Substitutions in a minibinder against an anti-sigma factor antagonist

The target is an anti-sigma factor antagonist from Allokutzneria.

Target sequence: MSVDPLTVTARAEDDRWLVAFSGPVDLATRAPFTAALDRAAERGERAVVLDLTAVTFMGSTALWGLVRLHQRLREQNRDLRLVAAHDAVLLPLRVTGLDAEFAVTAP

Starting binder sequence: SKIEKILKKNLKEAKKKRKLYKKLIKELKKLLKKNGSEEIKELIERYERELDYTEDEIEFLEKLIDYVKERNKKKKEKKNNN

Predicted complex (target, then binder):
């Protein structure tokens, strides 16, 4: 369990809801992470873009939260795109096979 | 019971988490051998701690489920004896 905070910023740009995360996503930071994903699912923009370039750790909360958001957005005919560059995000996505499920782009 | 069902659901989720972390650790250790870095080593250590927490969670849930089952059995025996 981490003592580092998770910071979240979000804004609308065109028909996209842009959410940027900084810090670890684990049990200790579950609440702000889950709240940010729920807020994105409740928005109306065609696409949700999650900027994970400053994420330092992806626990089960992160991975399963992304799966659940993806499913919700698909049901709403909305798109999900992840922006990632670091091994802390890319390796867990690759190991789990989730990199094939998500649209993952470099910054 | 409703409580027992909730605990069994939580146990199932904890076992899925254990499988996830074991796989992550195994694959990251392969990468460490091929092209080791301090960052990969630190990531492995972080997932090993998460696995330890998950093993503790599973043990706790199994004991709690057993406790709830025994409490329900005793309540049923009391009711039948009254």
């Amino acid at each position: 369990m981490s003592v580092d905070p998770l910071t979240v910023t979000a804004r609308a740009e065109d028909d996209r809801w842009l959410v940027a995360f900084s810090g670890p996503v684990d049990l200790a930071t579950r609440a702000p992470f889950t709240a940010a994903l729920d807020r994105a699912a409740e928005r109306g923009e065609r696409a949700v873009v999650l900027d994970l370039t400053a994420v330092t750790f992806m626990g089960s909360t992160a991975l399963w939260g992304l799966v659940r958001l993806h499913q919700r957005l698909r049901e709403q005919n909305r798109d999900l795109r992840l922006v990632a560059a670091h091994d802390a995000v890319l390796l867990p996505l690759r190991v789990t096979g989730l990199d094939a499920e998500f649209a993952v782009t470099a910054p | 019971s409703k409580i027992e069902k909730i605990l069994k659901k939580n146990l199932k989720e904890a076992k899925k988490k254990r499988k996830l972390y074991k796989k992550l650790i195994k694959e990251l250790k392969k990468l460490l051998k091929k092209n080791g870095s301090e960052e990969i080593k630190e990531l492995i250590e972080r997932y090993e701690r998460e696995l330890d927490y998950t093993e503790d969670e599973i043990e706790f849930l199994e004991k709690l489920i057993d406790y709830v089952k025994e409490r329900n059995k005793k309540k049923k025996e009391k009711k039948n004896n009254n």

All structures and effects described here come from computation, not from experiment.

Problem: The starting binder is the first template, the design on which mutants are built and against which they are compared. What does Glu39Leu, in its helix 2, do?

Solution: Predicted affinity is higher, and this mutant becomes the template. Glu39 has no lasting contact with the target, whereas leucine rests against target His86 and Asp87. It probably helps by adding packing surface and removing a negative charge near the aspartate.

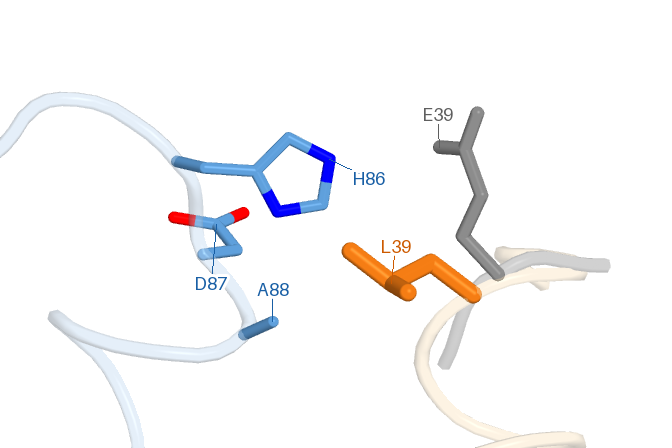
Glu39Leu beside target His86, Asp87 and Ala88, with the old side chain gray, the new one orange and target residues blue. In every panel, a dashed line is a polar contact in that particular model; the text counts only contacts that most of the models share.

Problem: How does Tyr47Ile, also in helix 2, fare?

Solution: It is predicted to diminish binding greatly. Tyr47 lies against target Phe57 and Met58 and hydrogen-bonds to the Met58 backbone. Isoleucine is shorter and has no hydroxyl, which may be why the mutant cannot be placed reliably on the target.

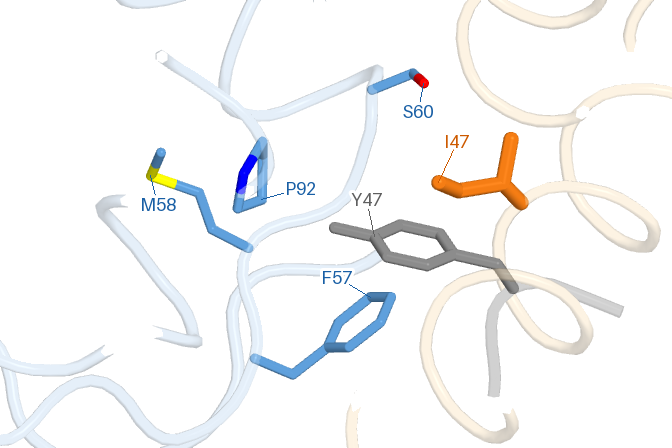
Tyr47Ile with target Phe57, Met58, Ser60 and Pro92.

Problem: What follows from the neighboring substitution Arg46Gln?

Solution: Predicted affinity is far lower, and the binding geometry becomes uncertain. Arg46 leans on target Phe57 and, in the starting design, forms a salt bridge with target Asp26. Glutamine may lack the reach and charge that suit this patch.

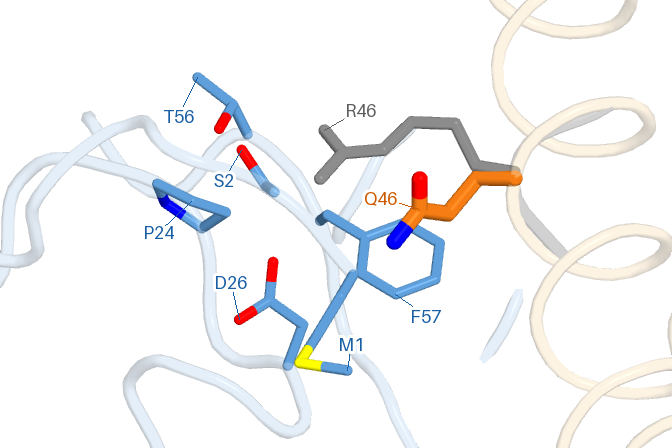
Arg46Gln overlaid on the template's pose, near target Pro24, Asp26 and Phe57.

Problem: In helix 1, what is the effect of Glu13Leu/Leu20Val?

Solution: The pair is predicted to diminish binding sharply. Leu20 nestles against target Ser60, Leu63 and Trp64, while valine only grazes target Leu63 and Thr96. Binder position 13 also loses its faint contact with Trp64. Poorer hydrophobic filling is a plausible cause, though neither substitution is tested alone.

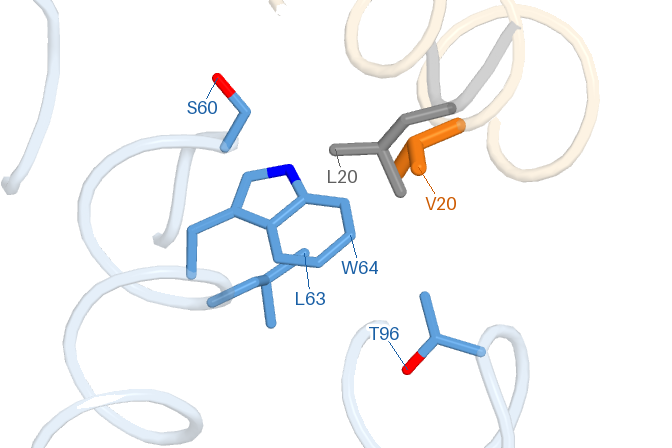
Leu20Val with target Ser60, Leu63, Trp64 and Thr96.

Problem: What about Tyr21Asn/Leu24Met, farther along that helix?

Solution: Predicted affinity is lower. Asn21 keeps a hydrogen bond to target Ser60 but gives up the tyrosine's bond to that residue's backbone and its packing against target Gly59 and Ser60. Met24 retains target Pro92 and Val95 and adds Thr96. Other contacts shift, with binder Leu20 leaving target Trp64, so the cost cannot be assigned to one change.

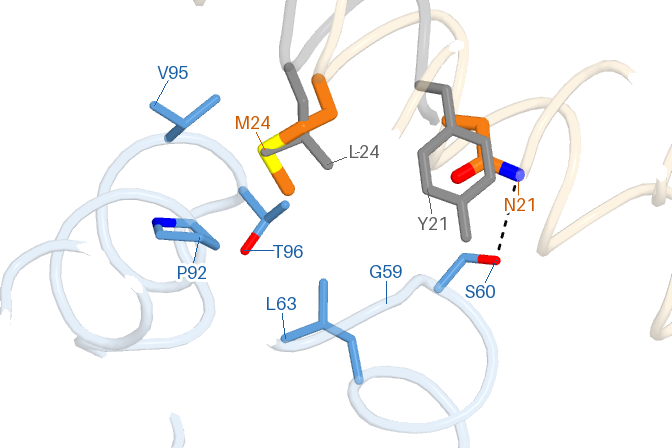
Tyr21Asn/Leu24Met with target Gly59, Ser60, Pro92, Val95 and Thr96.

Problem: Glu27Tyr/Tyr47Val alters both helices. What happens?

Solution: Predicted affinity is much lower, with no dependable model of the complex. In the template, Glu27 touches target Val95 and Tyr47 bonds to the backbone of target Met58. Valine cannot make that bond, so the result echoes Tyr47Ile, although Tyr27 may contribute.

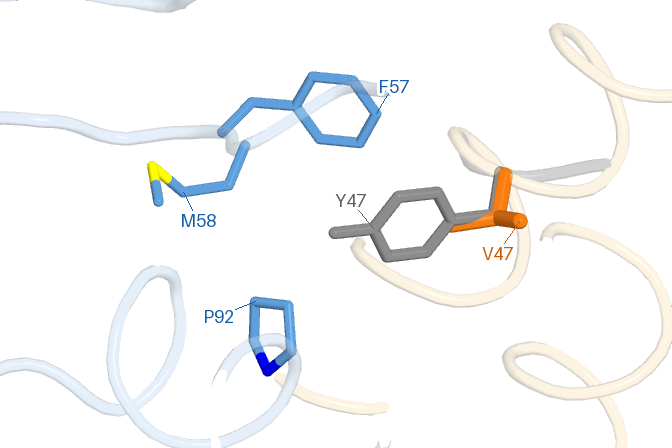
Tyr47Val overlaid on the template's pose, near target Phe57, Met58 and Pro92.

Problem: How does Lys23Met/Arg46Tyr, again one substitution per helix, compare with the template?

Solution: Its predicted affinity is far lower, and its placement is unresolved. Lys23 only brushes target Val95, so suspicion falls more on removing Arg46 from beside target Phe57, though this pair alone cannot settle the matter.

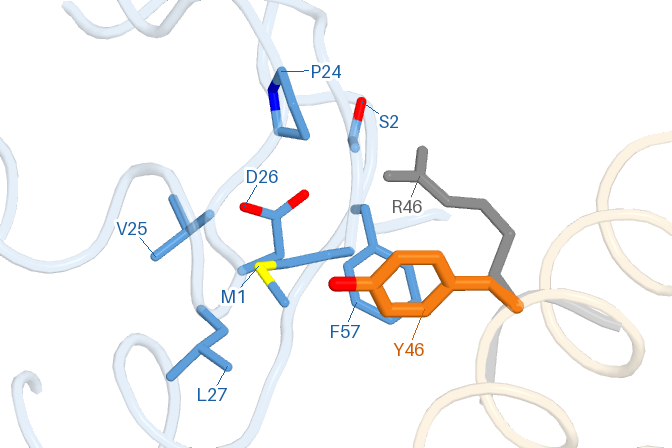
Arg46Tyr overlaid on the template's pose, near target Asp26, Leu27 and Phe57.

Problem: What does a small hydrophobic side chain do in Arg46Val?

Solution: It is predicted to diminish binding greatly. Valine still touches target Phe57, while helix 1 contacts rearrange: binder Lys17 and Leu20 leave target Ser60, and binder Leu24 gains target Leu63 and Thr96. Merely touching Phe57 seems insufficient without arginine's length or charge.

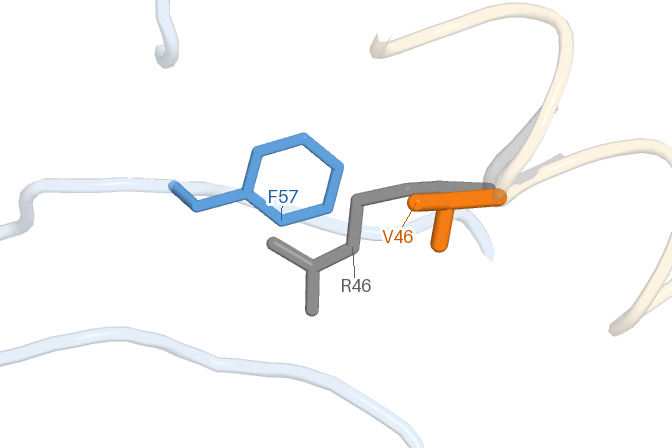
Arg46Val beside target Phe57, with the template overlaid on the mutant's pose.

Problem: What results from Ile3Arg/Tyr21Ala in helix 1?

Solution: Predicted affinity is about the same, and the template stays. Neither side chain at position 3 engages the target. Ala21 loses the tyrosine's hydrogen bonds to target Ser60, but binder Glu13 gains a hydrogen bond to target Trp64 and a salt bridge with target Arg68. These gains may offset the losses.

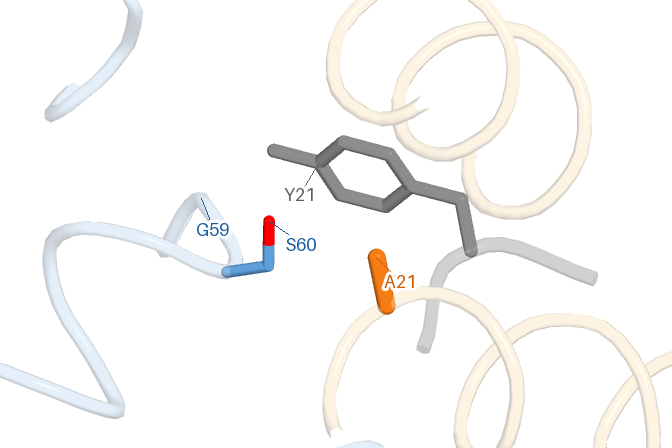
Tyr21Ala with target Gly59 and Ser60.

Problem: Leu31Asn/Glu50Asn puts an asparagine in each helix. With what effect?

Solution: The pair is predicted to diminish binding. Position 31 skims target Leu91 either way. Asn50 removes a like charge near target Asp26 but has less contact than glutamate with target Phe57, and binder Tyr21 loses packing against target Gly59 and Ser60. The lost packing may outweigh any electrostatic relief.

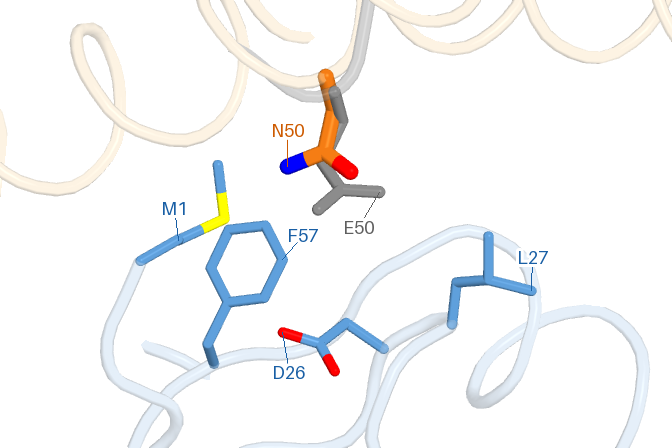
Glu50Asn with target Met1, Asp26, Leu27 and Phe57.

Problem: What comes of exchanging isomers with Leu24Ile in helix 1?

Solution: Predicted affinity is essentially unchanged, so the template keeps leucine. Isoleucine holds on to target Val95 and trades target Pro92 for Thr96, apparently an even exchange on this largely nonpolar surface.

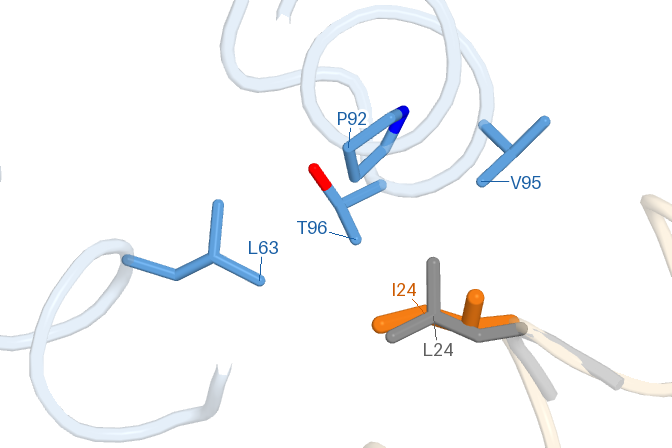
Leu24Ile with target Leu63, Pro92, Val95 and Thr96.

Problem: How does the binder respond to Arg46Ala/Tyr53Phe in helix 2?

Solution: Predicted affinity is far lower, and no trustworthy arrangement emerges. In the template, Arg46 meets target Phe57 and Tyr53 meets target Met1. Phenylalanine preserves the ring while alanine removes most of the arginine, making position 46 the likelier cause, as its single mutants also suggest.

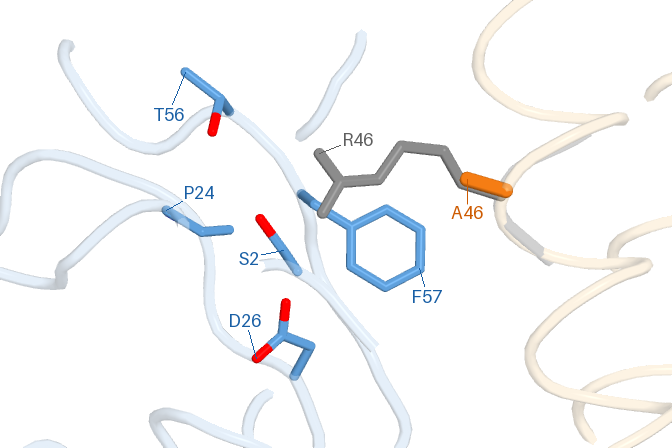
Arg46Ala overlaid on the template's pose, near target Pro24, Asp26 and Phe57.

Problem: What does Arg46Tyr do by itself?

Solution: It is predicted to diminish binding severely, again leaving the complex ill defined. The earlier loss therefore does not require Lys23Met. An aromatic ring might seem a good partner for target Phe57, but it offers no positive charge to the nearby target Asp26.

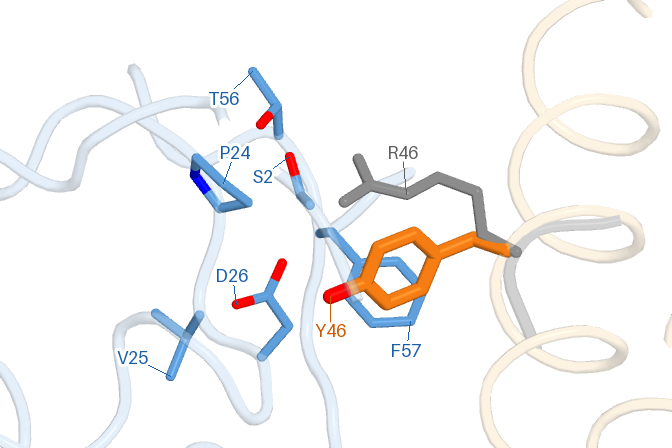
Arg46Tyr overlaid on the template's pose, near target Asp26, Thr56 and Phe57.

Problem: Glu27Phe/Arg46Trp adds an aromatic ring to each helix. What is the outcome?

Solution: Predicted affinity is much lower. The original side chains touch target Val95 and Phe57, respectively, and their replacements cannot be located with confidence. Losing Arg46 could account for this, so little can be learned about Phe27.

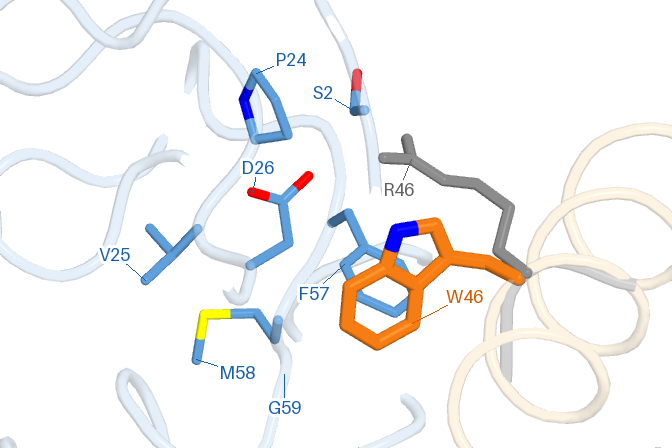
Arg46Trp overlaid on the template's pose, near target Asp26, Phe57 and Met58.

Problem: How does Leu20Ile/Leu39Glu, spanning both helices, fare?

Solution: It is predicted to diminish binding greatly, with no reliable docking geometry. Glu39 reverses the favorable substitution beside target His86 and Asp87. Isoleucine, branched near the backbone like valine, may also fit target Leu63 and Trp64 less well than Leu20. The two effects are not separated.

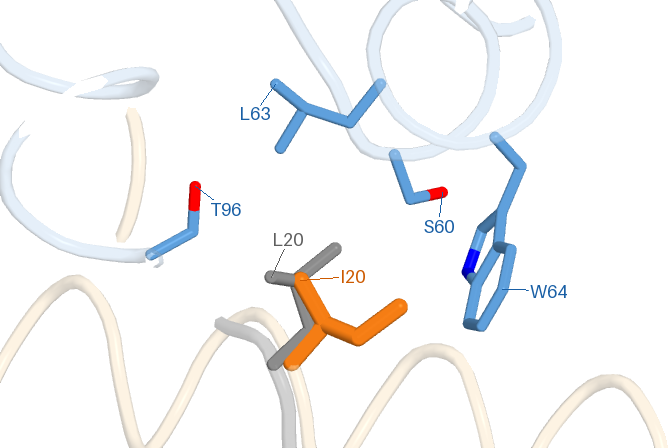
Leu20Ile with target Ser60, Leu63, Trp64 and Thr96.

Problem: What happens with a flexible side chain in Tyr47Met?

Solution: Predicted affinity is far lower, and the binder's position is uncertain. Methionine is hydrophobic, but it supplies neither a ring for target Phe57 nor a hydroxyl for the backbone of target Met58, and either omission could matter.

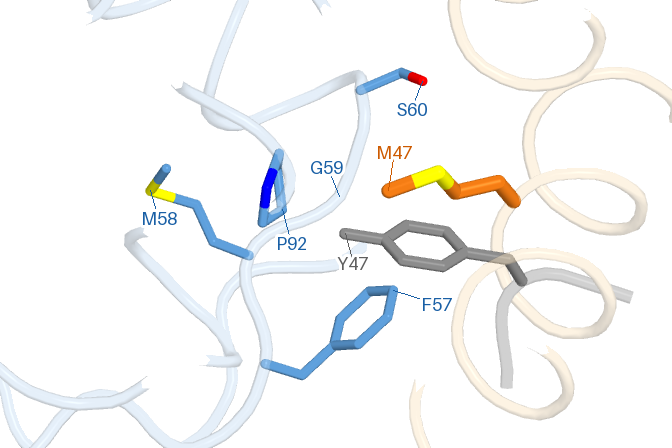
Tyr47Met with target Phe57, Met58, Gly59 and Pro92.

Problem: What do the substitutions Leu24Ile/Tyr47Phe do together?

Solution: They are predicted to diminish binding sharply and yield no convincing complex. Leu24Ile alone is neutral, which points to Tyr47Phe. Since phenylalanine lacks only the hydroxyl, the hydrogen bond to the backbone of target Met58 appears crucial, consistent with every replacement of Tyr47.

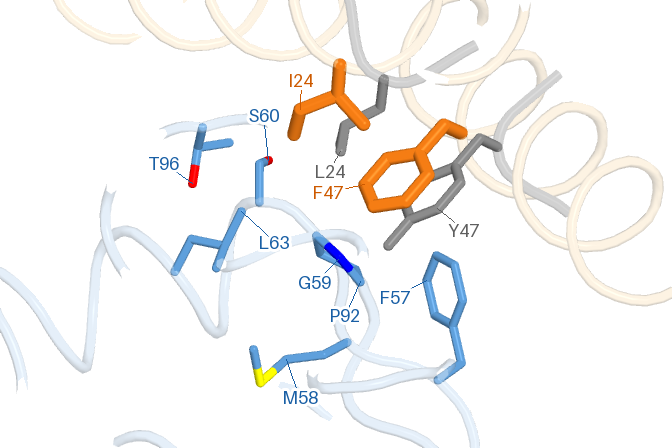
Leu24Ile/Tyr47Phe with target Phe57, Met58, Leu63, Pro92 and Thr96.

Problem: What is the effect of Lys17Glu/Tyr21Ala in helix 1?

Solution: The pair is predicted to boost binding, and both substitutions join Leu39 in the template. Lys17 lies against target Ser60 and Trp64, whereas Glu17 contacts target Thr61 and Trp64. As before, Ala21 scarcely reaches Ser60, and binder Glu13 gains bonds to target Trp64 and Arg68. The earlier Ala21 mutant is neutral, so the charge reversal probably contributes, perhaps by suiting the region around Arg68. Whether it needs Ala21 is untested.

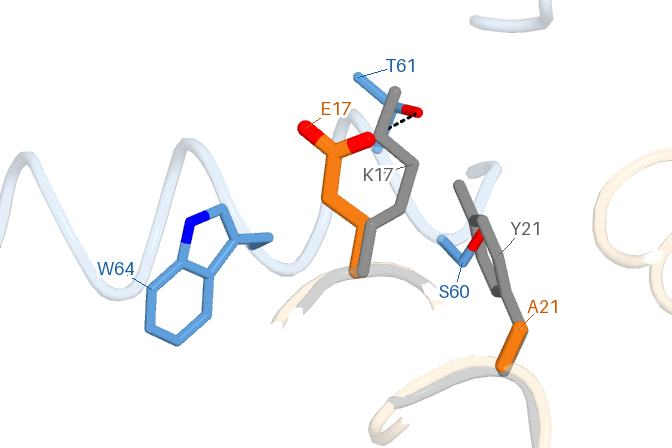
Lys17Glu/Tyr21Ala near target Ser60, Thr61 and Trp64, with the preceding template overlaid on the mutant's pose.

Problem: On this template, what does Lys9Gln/Glu13Asp in helix 1 do?

Solution: Predicted affinity is higher, and both substitutions are kept. Position 9 has no persistent target contact before or after. Asp13 preserves the hydrogen bond to target Trp64 and the salt bridge with target Arg68, and adds packing against Trp64. The shorter acid may fit more snugly, though a contribution from Gln9 cannot be excluded.

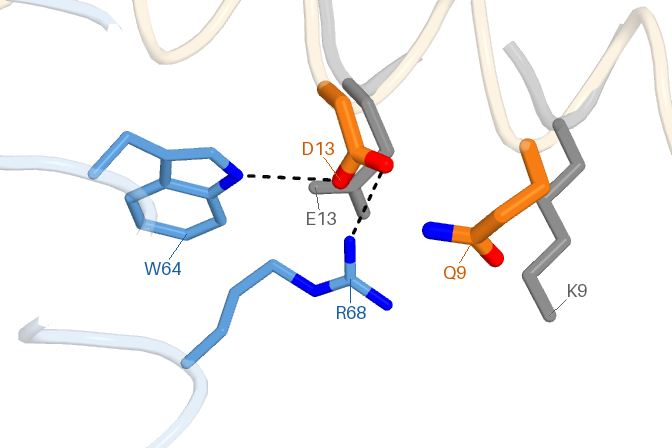
Lys9Gln/Glu13Asp with target Trp64 and Arg68.

The best design is Lys9Gln/Glu13Asp/Lys17Glu/Tyr21Ala/Glu39Leu, whose predicted affinity is far higher than the starting binder's and whose interface is modelled with confidence.

Final binder sequence: SKIEKILKQNLKDAKKERKLAKKLIKELKKLLKKNGSELIKELIERYERELDYTEDEIEFLEKLIDYVKERNKKKKEKKNNN

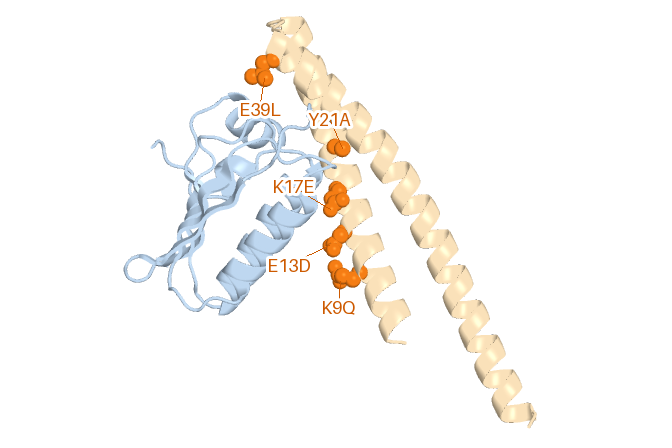
The whole final complex, with the target pale blue, the binder pale orange and side chains that differ from the start as orange spheres.

Against this target, the predictions favor a helix 2 built around Arg46, which pairs with target Asp26 and lies on Phe57, and Tyr47, which bonds to the backbone of target Met58. They prefer leucine to glutamate at binder position 39, beside target Asp87. In the final model, binder Glu50 also hydrogen-bonds to target Ser60, and binder Tyr53 and Glu57 engage target Arg30, though none of the three is tested alone.

On helix 1, the predictions favor acidic Asp13 and Glu17 facing target Thr61, Trp64 and Arg68, together with a small Ala21. Binder Leu20 covers target Leu63 and Trp64, while leucine or isoleucine serves at position 24. They argue most strongly against replacing Arg46 or Tyr47, even conservatively, and more tentatively against valine or isoleucine at position 20 and the pairs Tyr21Asn/Leu24Met and Leu31Asn/Glu50Asn.